# Side-chain preferences of a nanobody against a Butyricimonas DUF4843 protein

A cysteine on a β-strand marks the site considered here on the DUF4843 domain-containing protein from Butyricimonas. Around it lie valines, a leucine and a tyrosine, with a charged loop to one side. All structures and binding effects described below come from model predictions, and experiments might show something different.

Target sequence: MSKYILFFFLLAALGSCKNDELMDYNSGHFLQWTMADRDSLKFSFSHYPENDELEVKLELQLKGDLLKKAQSYRIEVVDSLTSALPGNYRLPENPLFRPEQVVDTFSFVLVKNDALSAPVVLTLAIVTNDYFMPGMETYRYACIVFNNVPTKPLWWDDEMERYLGTYSPLKYEQFILCTKVNDLSGVDPVTLRKYALEFKAYIALNGITEANGDPMEIPIY

Starting nanobody (VHH) sequence: EVQLVESGGGVVQPGGSLRLSCAASGFFIHLVNMSWVRQAPGKGPEWVSSINMVDDSTLYADSVKGRFTISRDNSKNTLYLQMNSLRPEDTALYYCAKEDGLKPGVIDYSSQGTLVTVSS

This is the structural model for those sequences.
Amino acid sequence: MSKYILFFFLLAALGSCKNDELMDYNSGHFLQWTMADRDSLKFSFSHYPENDELEVKLELQLKGDLLKKAQSYRIEVVDSLTSALPGNYRLPENPLFRPEQVVDTFSFVLVKNDALSAPVVLTLAIVTNDYFMPGMETYRYACIVFNNVPTKPLWWDDEMERYLGTYSPLKYEQFILCTKVNDLSGVDPVTLRKYALEFKAYIALNGITEANGDPMEIPIY
Amino acid sequence: EVQLVESGGGVVQPGGSLRLSCAASGFFIHLVNMSWVRQAPGKGPEWVSSINMVDDSTLYADSVKGRFTISRDNSKNTLYLQMNSLRPEDTALYYCAKEDGLKPGVIDYSSQGTLVTVSS
């Protein structure tokens, strides 16, 4: 048992004006992320051209007895492990963990701006407050990597090029604007052809070319 | 405090293999770009290989392409360089380097280095 726990009990006995606000010695509630600190969530705003903000949800796990009422927890940005600017995110002010459940969701917002021309990192730590302590160390930090850099999706492979032709950043952006789809992995050939035909018609109707003025080729083999 | 500690150097015959390790502390290795650099006796530093933090894509100098493999184990916070088909010209001090987490493309820490000698 750590000396911190023992000191905390003695301080609670010496009291404040309202001792029932001190942490319950026997409640022992811990929070941790479901995601390990060796993993990260990765986002590119280039795959969401119509969105200036993306809502991100992280799962929290409660260790110890179930809560009988909603209780606040504290999440902090770890400055030494964060390259995102304060304007790149918004965190909720007073997040609550709901009663009678072992998991809950922490929701926050990523904000696009011109500074996202390279990847940035947001690192979120669970910190001690009156109701919770961090659980296991490997689940204390959640790491979010994001940018607004055009990136060829892995599903735009040789087979997909038979439908959409050679990838370009402008082509992919226009495809998303046309179809509202940014991921075609696992899509059957009939549906792929339908999207490709829709996109080809969209290109022709709007007079869209590649950035250098070349025709935007949609071969649809 | 940021620390990079490498190991795995030594003497090997031409055609042999070595695996270098670089254990990191004070930061998460998966959140930065990492590189291997070497310096042969009497020469300046030469970039060898890098691994990208976003997609784990790898780049290699032409002189090592096809023979060396960069990788990392995030659970051990450790970077690796697998060196195969070693040649005498691969003899050098090898060290790992960390890019600045706030200024991508800028190296802010490097290890002391481990000597690799390839000789018959």
């Amino acid at each position: 048992m750590s000396k911190y726990i023992l000191f905390f009990f003695l301080l609670a006995a010496l009291g404040s004006c309202k001792n029932d606000e001190l942490m319950d010695y026997n409640s022992g509630h811990f929070l941790q992320w479901t995601m390990a600190d060796r993993d990260s969530l990765k986002f590119s705003f280039s795959h969401y051209p119509e969105n200036d903000e993306l809502e991100v949800k992280l799962e929290l796990q409660l260790k110890g007895d179930l809560l009988k009422k909603a209780q606040s927890y504290r999440i902090e940005v770890v400055d030494s492990l964060t390259s995102a600017l304060p304007g790149n995110y918004r965190l909720p002010e007073n997040p609550l963990f709901r009663p009678e459940q072992v998991v809950d969701t922490f929701s926050f917002v990523l904000v696009k701006n011109d500074a996202l021309s390279a990847p940035v990192v947001l690192t979120l730590a669970i910190v001690t407050n009156d109701y919770f302590m961090p659980g296991m160390e490997t689940y204390r930090y959640a790491c979010i990597v994001f940018n607004n850099v055009p990136t060829k999706p892995l599903w735009w492979d040789d087979e997909m090029e038979r439908y959409l032709g050679t990838y370009s950043p402008l082509k992919y952006e226009q495809f998303i604007l046309c179809t509202k789809v940014n991921d075609l992995s696992g899509v059957d050939p009939v549906t792929l052809r339908k999207y490709a035909l829709e996109f080809k018609a969209y290109i022709a109707l709007n007079g869209i070319t590649e950035a250098n003025g070349d025709p935007m080729e949609i071969p649809i083999y | 405090e940021v620390q990079l500690v490498e190991s795995g150097g030594g003497v090997v015959q031409p055609g042999g293999s070595l695996r270098l390790s670089c254990a990191a502390s004070g930061f998460f290795i998966h959140l930065v770009n990492m590189s291997w650099v070497r310096q042969a006796p009497g020469k300046g530093p030469e970039w060898v290989s890098s691994i990208n933090m976003v997609d784990d894509s790898t780049l290699y100098a032409d002189s090592v392409k096809g023979r060396f493999t960069i990788s990392r184990d995030n659970s051990k916070n450790t970077l690796y360089l697998q060196m195969n088909s070693l040649r005498p010209e691969d003899t050098a001090l090898y060290y790992c380097a960390k890019e600045d987490g706030l200024k991508p493309g800028v190296i802010d820490y490097s290890s002391q280095g481990t000597l690799v000698t390839v000789s018959s």

Residues are numbered sequentially along each chain, without an antibody numbering scheme. In the binder's first complementarity-determining region (CDR1), F28, H30 and L31 gather around the target's C143. In CDR2, M53 and V54 form backbone hydrogen bonds to target K42, while L102 of CDR3 rests against target S83. Each variant is compared with the reference, the best design up to that point, which is initially the starting nanobody.

## CDR1 and CDR2 around the target's strands

The L31W variant, edited in CDR1, ranks far worse than the reference. Leucine lies against the target's strand residues V121 and C143, whereas with tryptophan the nanobody can no longer be placed reliably on the target. The likely reason is that the rigid indole needs more room than this part of the interface offers. Leucine stays.

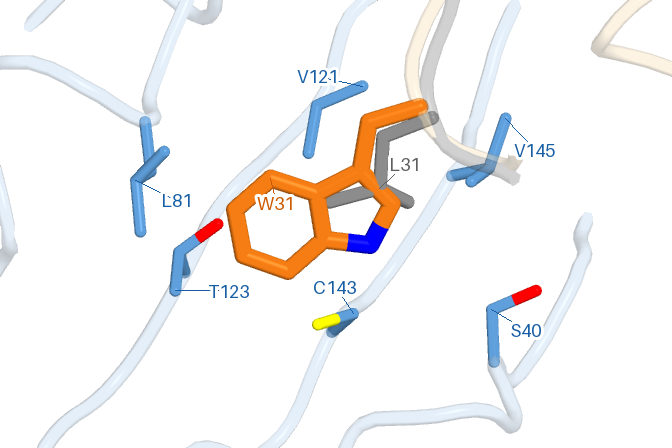
L31W laid onto the reference pose, with the old side chain in gray, the new one in orange, and target residues including V121 and C143 in blue. These views use one predicted model apiece and draw its polar contacts as dashes; the discussion ignores those that don't recur across predictions.

In CDR2, M53F is predicted to stabilize the complex. Methionine touches target P119 and V145 and makes a backbone hydrogen bond to K42. Phenylalanine preserves these interactions and also reaches V121, which suggests that a broad, flat ring covers this nonpolar patch more fully than a narrow, flexible chain. This variant becomes the reference.

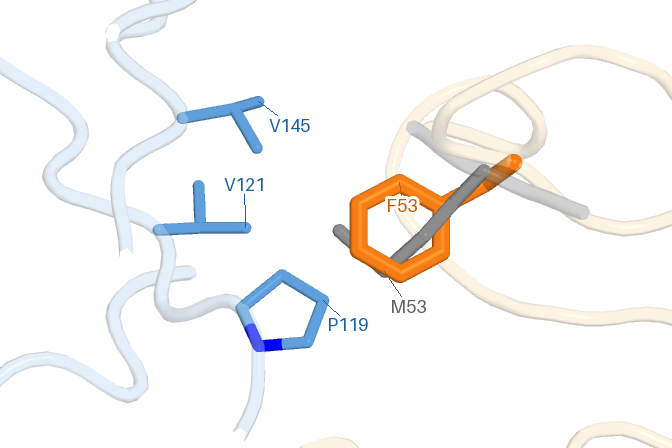
M53F beside target residues P119, V121 and V145.

H30I, in CDR1, gives a far poorer predicted binder. In the reference, histidine hydrogen-bonds to the backbone of target D37 and leans on R38 in the charged loop. The variant has no dependable modelled arrangement. Isoleucine's side chain cannot make that hydrogen bond, and its branch next to the backbone may also fit badly here. The edit is dropped.

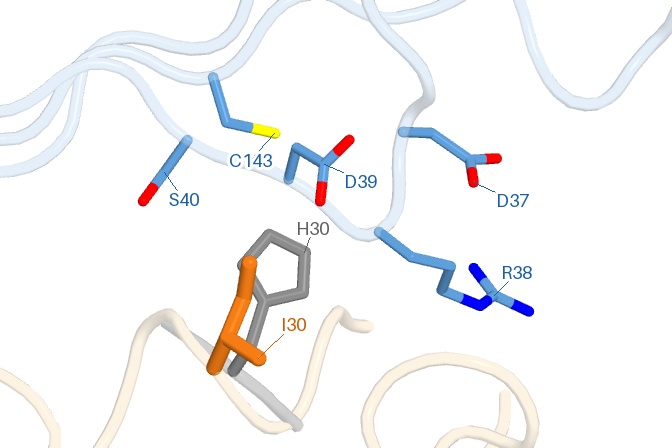
H30I with the target's D37 to S40 loop and C143.

## The CDR3 contact and the flank of CDR2

The CDR3 edit L102P leaves the ranking about the same. Proline meets the target's loop residue S83 just as leucine does, and binder P104 picks up a contact with target A118. Neither that addition nor proline's more restricted backbone brings an evident net benefit, so the reference keeps L102.

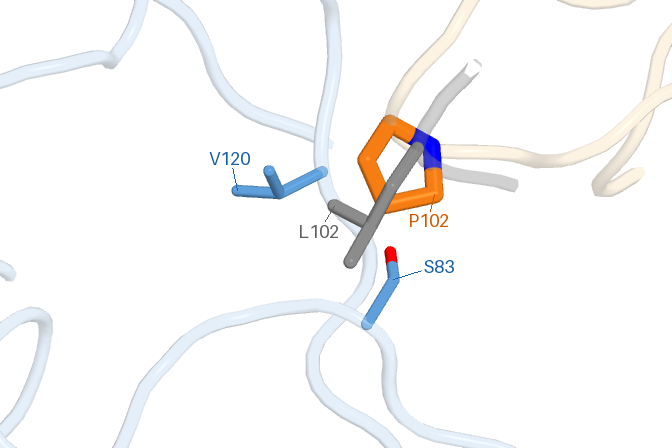
L102P near target residues S83 and V120.

N52K, immediately before F53 in CDR2, is computed to be unfavorable. Neither asparagine nor lysine makes a persistent contact with the target, so the contacts do not explain the result. One possibility is that the short, polar asparagine helps shape the loop that presents F53 and V54. N52 is retained.

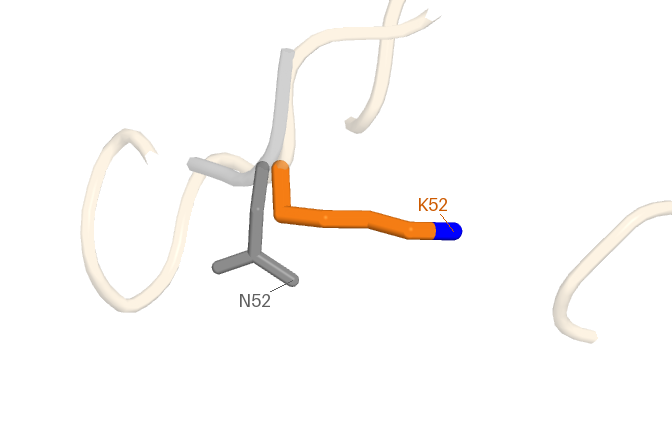
N52K, with no target residue close enough to be drawn.

With L102I, the design ranks roughly level with the reference. Moving the branch of the side chain preserves both its hydrophobic character and its contact with target S83. A small, polar serine in a loop probably offers little surface that could distinguish the two isomers, and the edit is not carried forward.

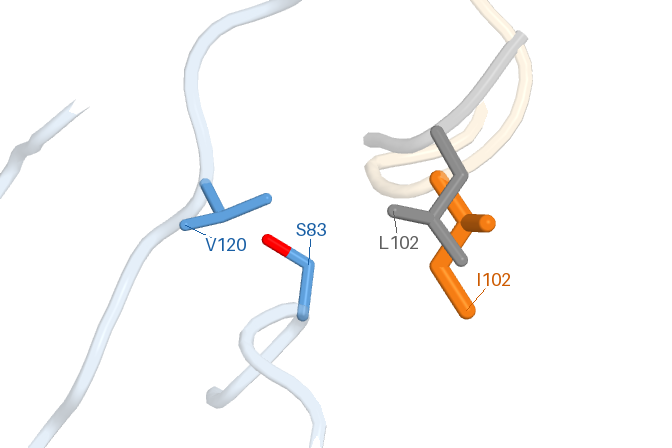
L102I alongside target residues S83 and V120.

## The nonpolar patch and the L81 to S83 loop

The same exchange in CDR1, L31I, yields a better predicted binder. Isoleucine holds leucine's contacts with target V121 and C143 and adds L81, so that it spans the strands and the adjoining loop. Next to it, binder H30 now also lies against target D37. Since the isomers are alike in size and polarity, the gain is plausibly a matter of shape. I31 joins F53 in the reference.

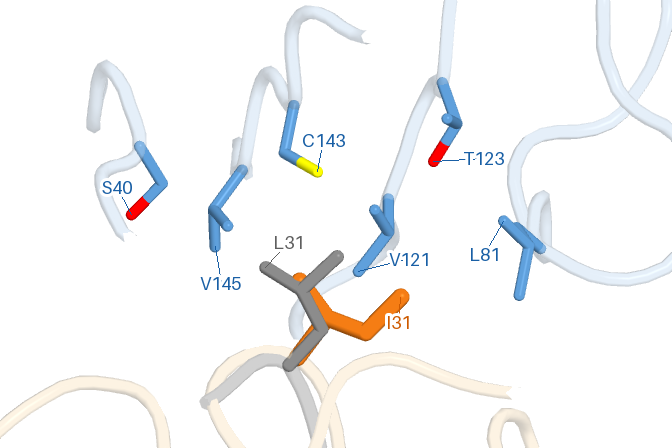
L31I among target residues including L81, V121, T123 and C143.

L102H is computed to be essentially neutral. Histidine replaces an aliphatic group with a polar ring, yet its partner on the target is still S83. Leucine's hydrophobicity therefore seems to contribute little at this CDR3 position. The reference is unchanged.

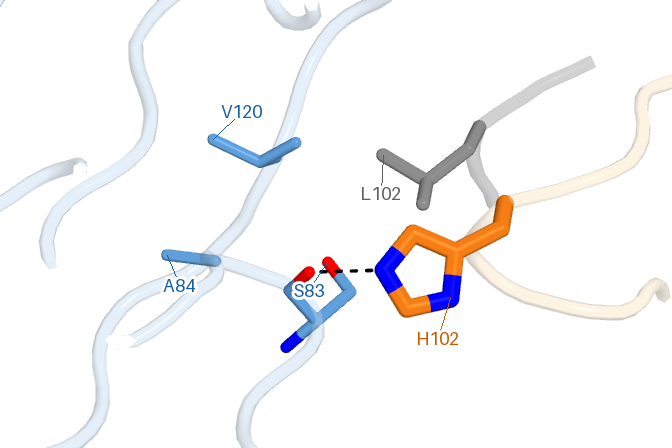
L102H with target residues S83, A84 and V120.

Back in CDR2, F53L ranks worse. Leucine keeps the backbone hydrogen bond to target K42 and the contacts with P119 and V145, but falls short of V121. Elsewhere, binder H30 loses its packing against target D37, while framework residue N74 comes into contact with target R38. The smaller side chain appears to leave part of the nonpolar patch uncovered, and F53 stays.

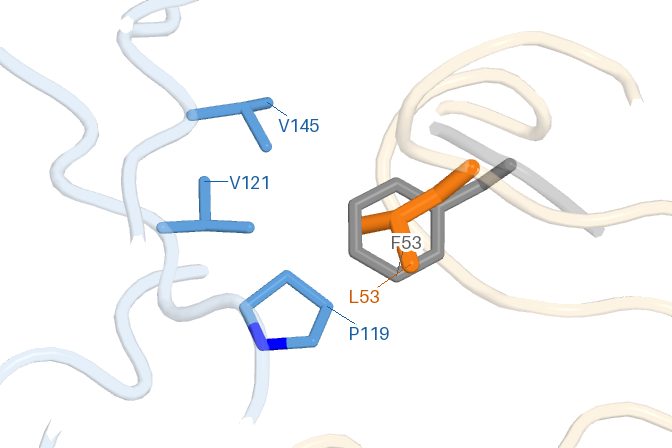
F53L facing target residues P119, V121 and V145.

F53M, which restores the starting residue in the presence of I31, is predicted to destabilize the complex. Methionine retains the interactions with target K42, P119 and V145 and gives up V121. The packing of binder H30 against D37 and of I31 against L81 also disappears. The ring may thus help seat CDR1, a reasonable coupling given that F53 and I31 both touch V121. The reference keeps phenylalanine.

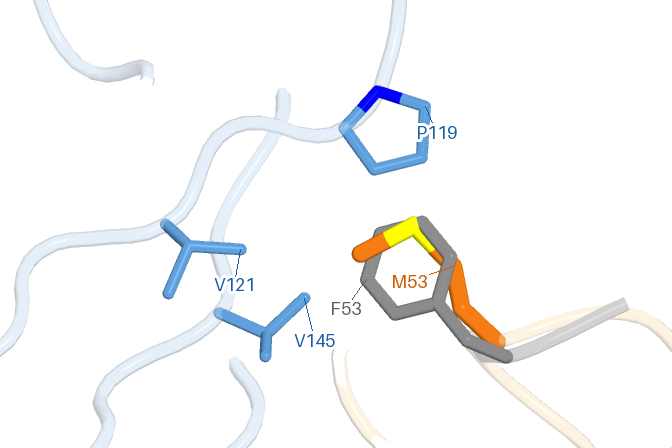
F53M next to target residues P119, V121 and V145.

Near the start of CDR1, F27W makes a poorer predicted binder. Phenylalanine only grazes target L81, and tryptophan does no more, while binder H30 loses its packing against target D37. The larger ring gains no useful surface and may disturb the way the rest of the loop sits. The edit is set aside.

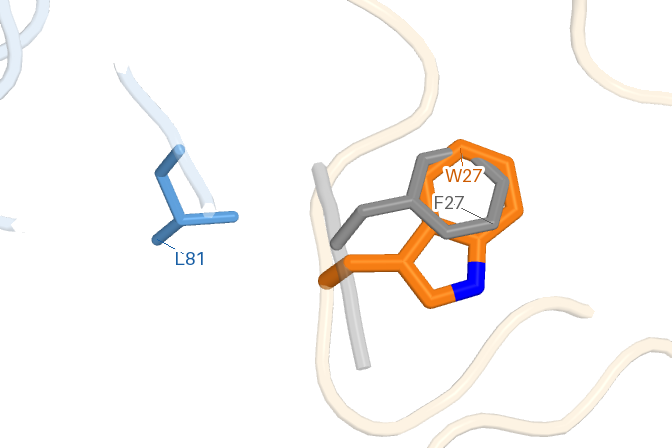
F27W and target residue L81.

I31V is computed to be unfavorable. Valine shares isoleucine's β-branch but is one carbon shorter, and it touches target V121 and C143 without extending to L81. Read with the leucine and tryptophan variants, this suggests that branching alone is insufficient and that position 31 has a narrow preference in both size and shape. I31 remains.

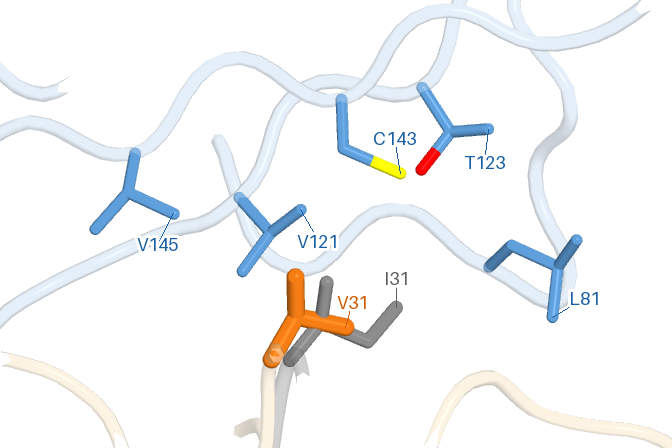
I31V with target residues L81, V121, T123, C143 and V145.

In CDR3, L102K ranks better than the reference. Lysine rests against target S83, as do leucine, proline, isoleucine and histidine, so direct contacts do not account for the difference. It is the only one of these expected to carry a full positive charge, and attraction to the nearby target D79 is a possible explanation, although no salt bridge is seen. K102 is carried forward with I31 and F53.

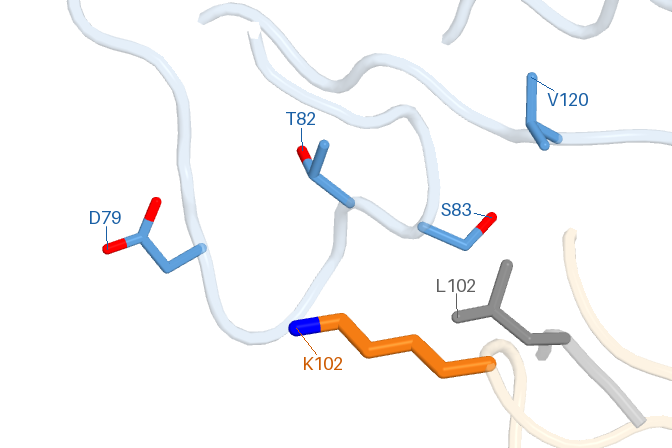
L102K near target residues D79, T82, S83 and V120.

## CDR1 against the charged loop

The H30Q variant is a poorer predicted binder. In the current reference, histidine hydrogen-bonds to the backbone of target D37 and fits against D37, R38, D39 and C143. Glutamine reproduces the hydrogen bond but packs only against R38. The bond alone is apparently not enough, and the flat imidazole probably supplies a fit that the flexible glutamine cannot. Histidine is kept.

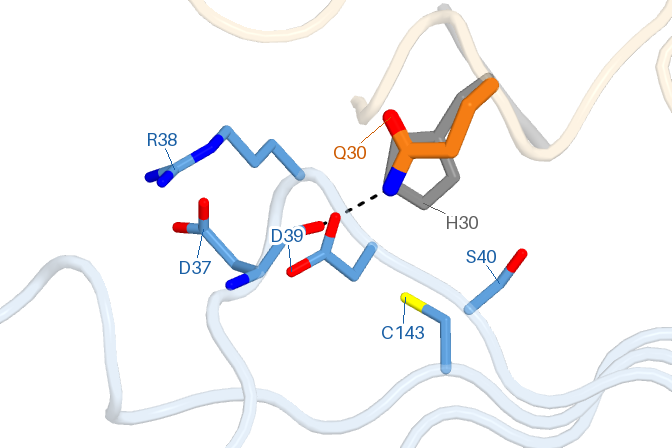
H30Q beside target residues D37, R38, D39, S40 and C143.

Removing the side chain with H30G is predicted to destabilize the complex. Glycine has no lasting contact with the target, so both the hydrogen bond and the packing along the loop are lost, and the edit is not adopted. Its penalty is milder than that of isoleucine, which may mean that an ill-fitting side chain costs more than an absent one, although the two edits are made on different references.

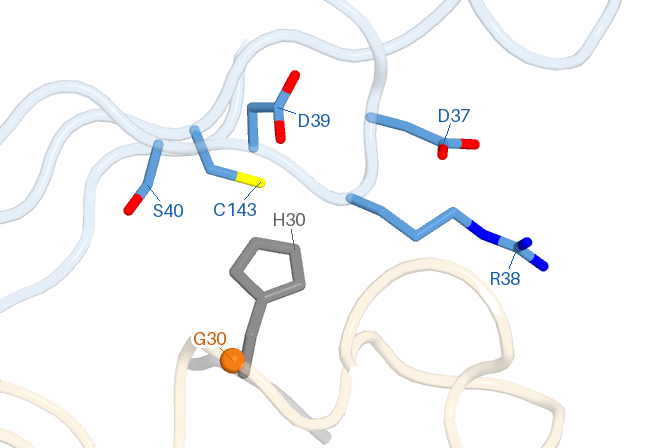
H30G shown with target C143 and the loop from D37 to S40.

H30L ranks worse than the reference. Leucine maintains contact with target R38, D39 and C143 but loses both the hydrogen bond and the packing at D37. It complements the glutamine variant: one preserves much of the packing, the other the hydrogen bond, and neither matches histidine. H30 stays, and its advantage presumably lies in providing both.

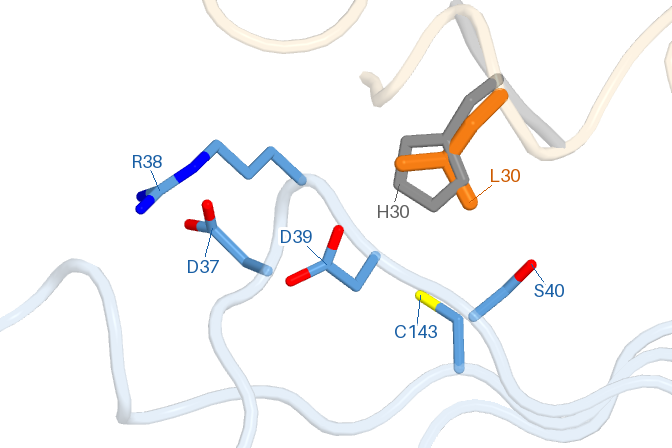
H30L with target residues including D37, R38, D39 and C143.

F28R, also in CDR1, is computed to be strongly unfavorable. Phenylalanine sits among target D37, L81, Y141 and C143, where the two loops meet the strands. With arginine, the prediction settles on no credible binding geometry. Although arginine could in principle pair with D37, losing the ring and placing a charge among mostly nonpolar neighbors probably outweighs any such attraction. F28 is retained.

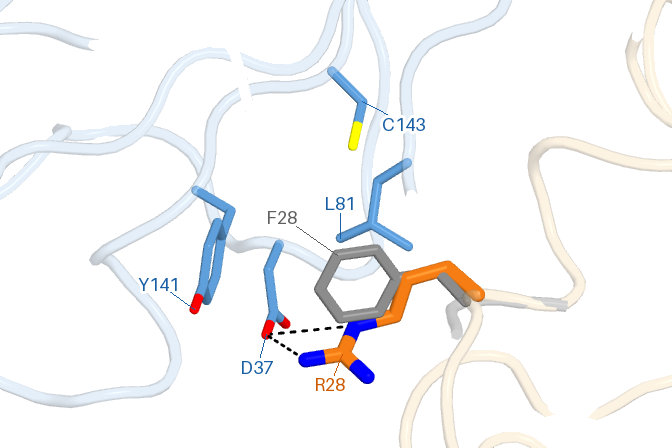
F28R amid target residues D37, L81, Y141 and C143.

## The interface as a whole

The best design of the series carries L31I/M53F/L102K and ranks far better than the starting nanobody, with an interface that is predicted with confidence.

Final sequence: EVQLVESGGGVVQPGGSLRLSCAASGFFIHIVNMSWVRQAPGKGPEWVSSINFVDDSTLYADSVKGRFTISRDNSKNTLYLQMNSLRPEDTALYYCAKEDGKKPGVIDYSSQGTLVTVSS

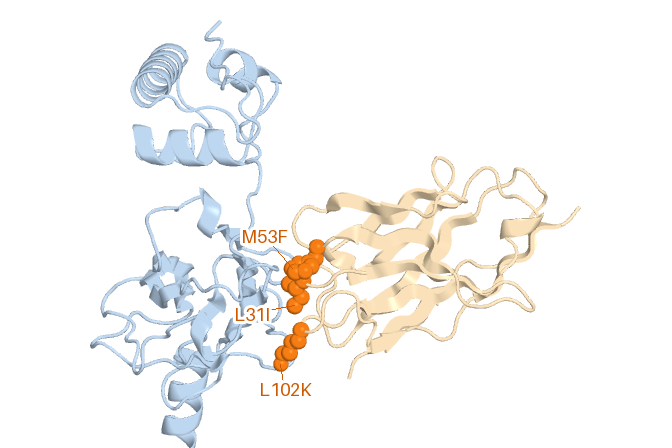
The whole final complex, with the target in pale blue, the binder in pale orange and the side chains that differ from the start as orange spheres.

The predictions favor a binder that covers the nonpolar surface around the target's C143 and V121 with closely fitted side chains. In CDR1, this means phenylalanine at 28 against L81, Y141 and C143, histidine at 30 to combine packing along the charged loop with a hydrogen bond to the D37 backbone, and isoleucine at 31 to span L81, V121 and C143. In CDR2, phenylalanine at 53 covers target P119, V121 and V145, while the backbone hydrogen bonds from positions 53 and 54 engage K42. Binder position 102 tolerates varied chemistry, with lysine preferred among the residues tried.

The same predictions argue most strongly against arginine at 28, isoleucine at 30 and tryptophan at 31. They also disfavor side chains at 30 that give up either of histidine's roles, those at 31 that miss target L81, and those at 53 that miss target V121. Positions with little or no direct contact deserve care as well, since tryptophan at 27 and lysine at 52 both weaken predicted binding.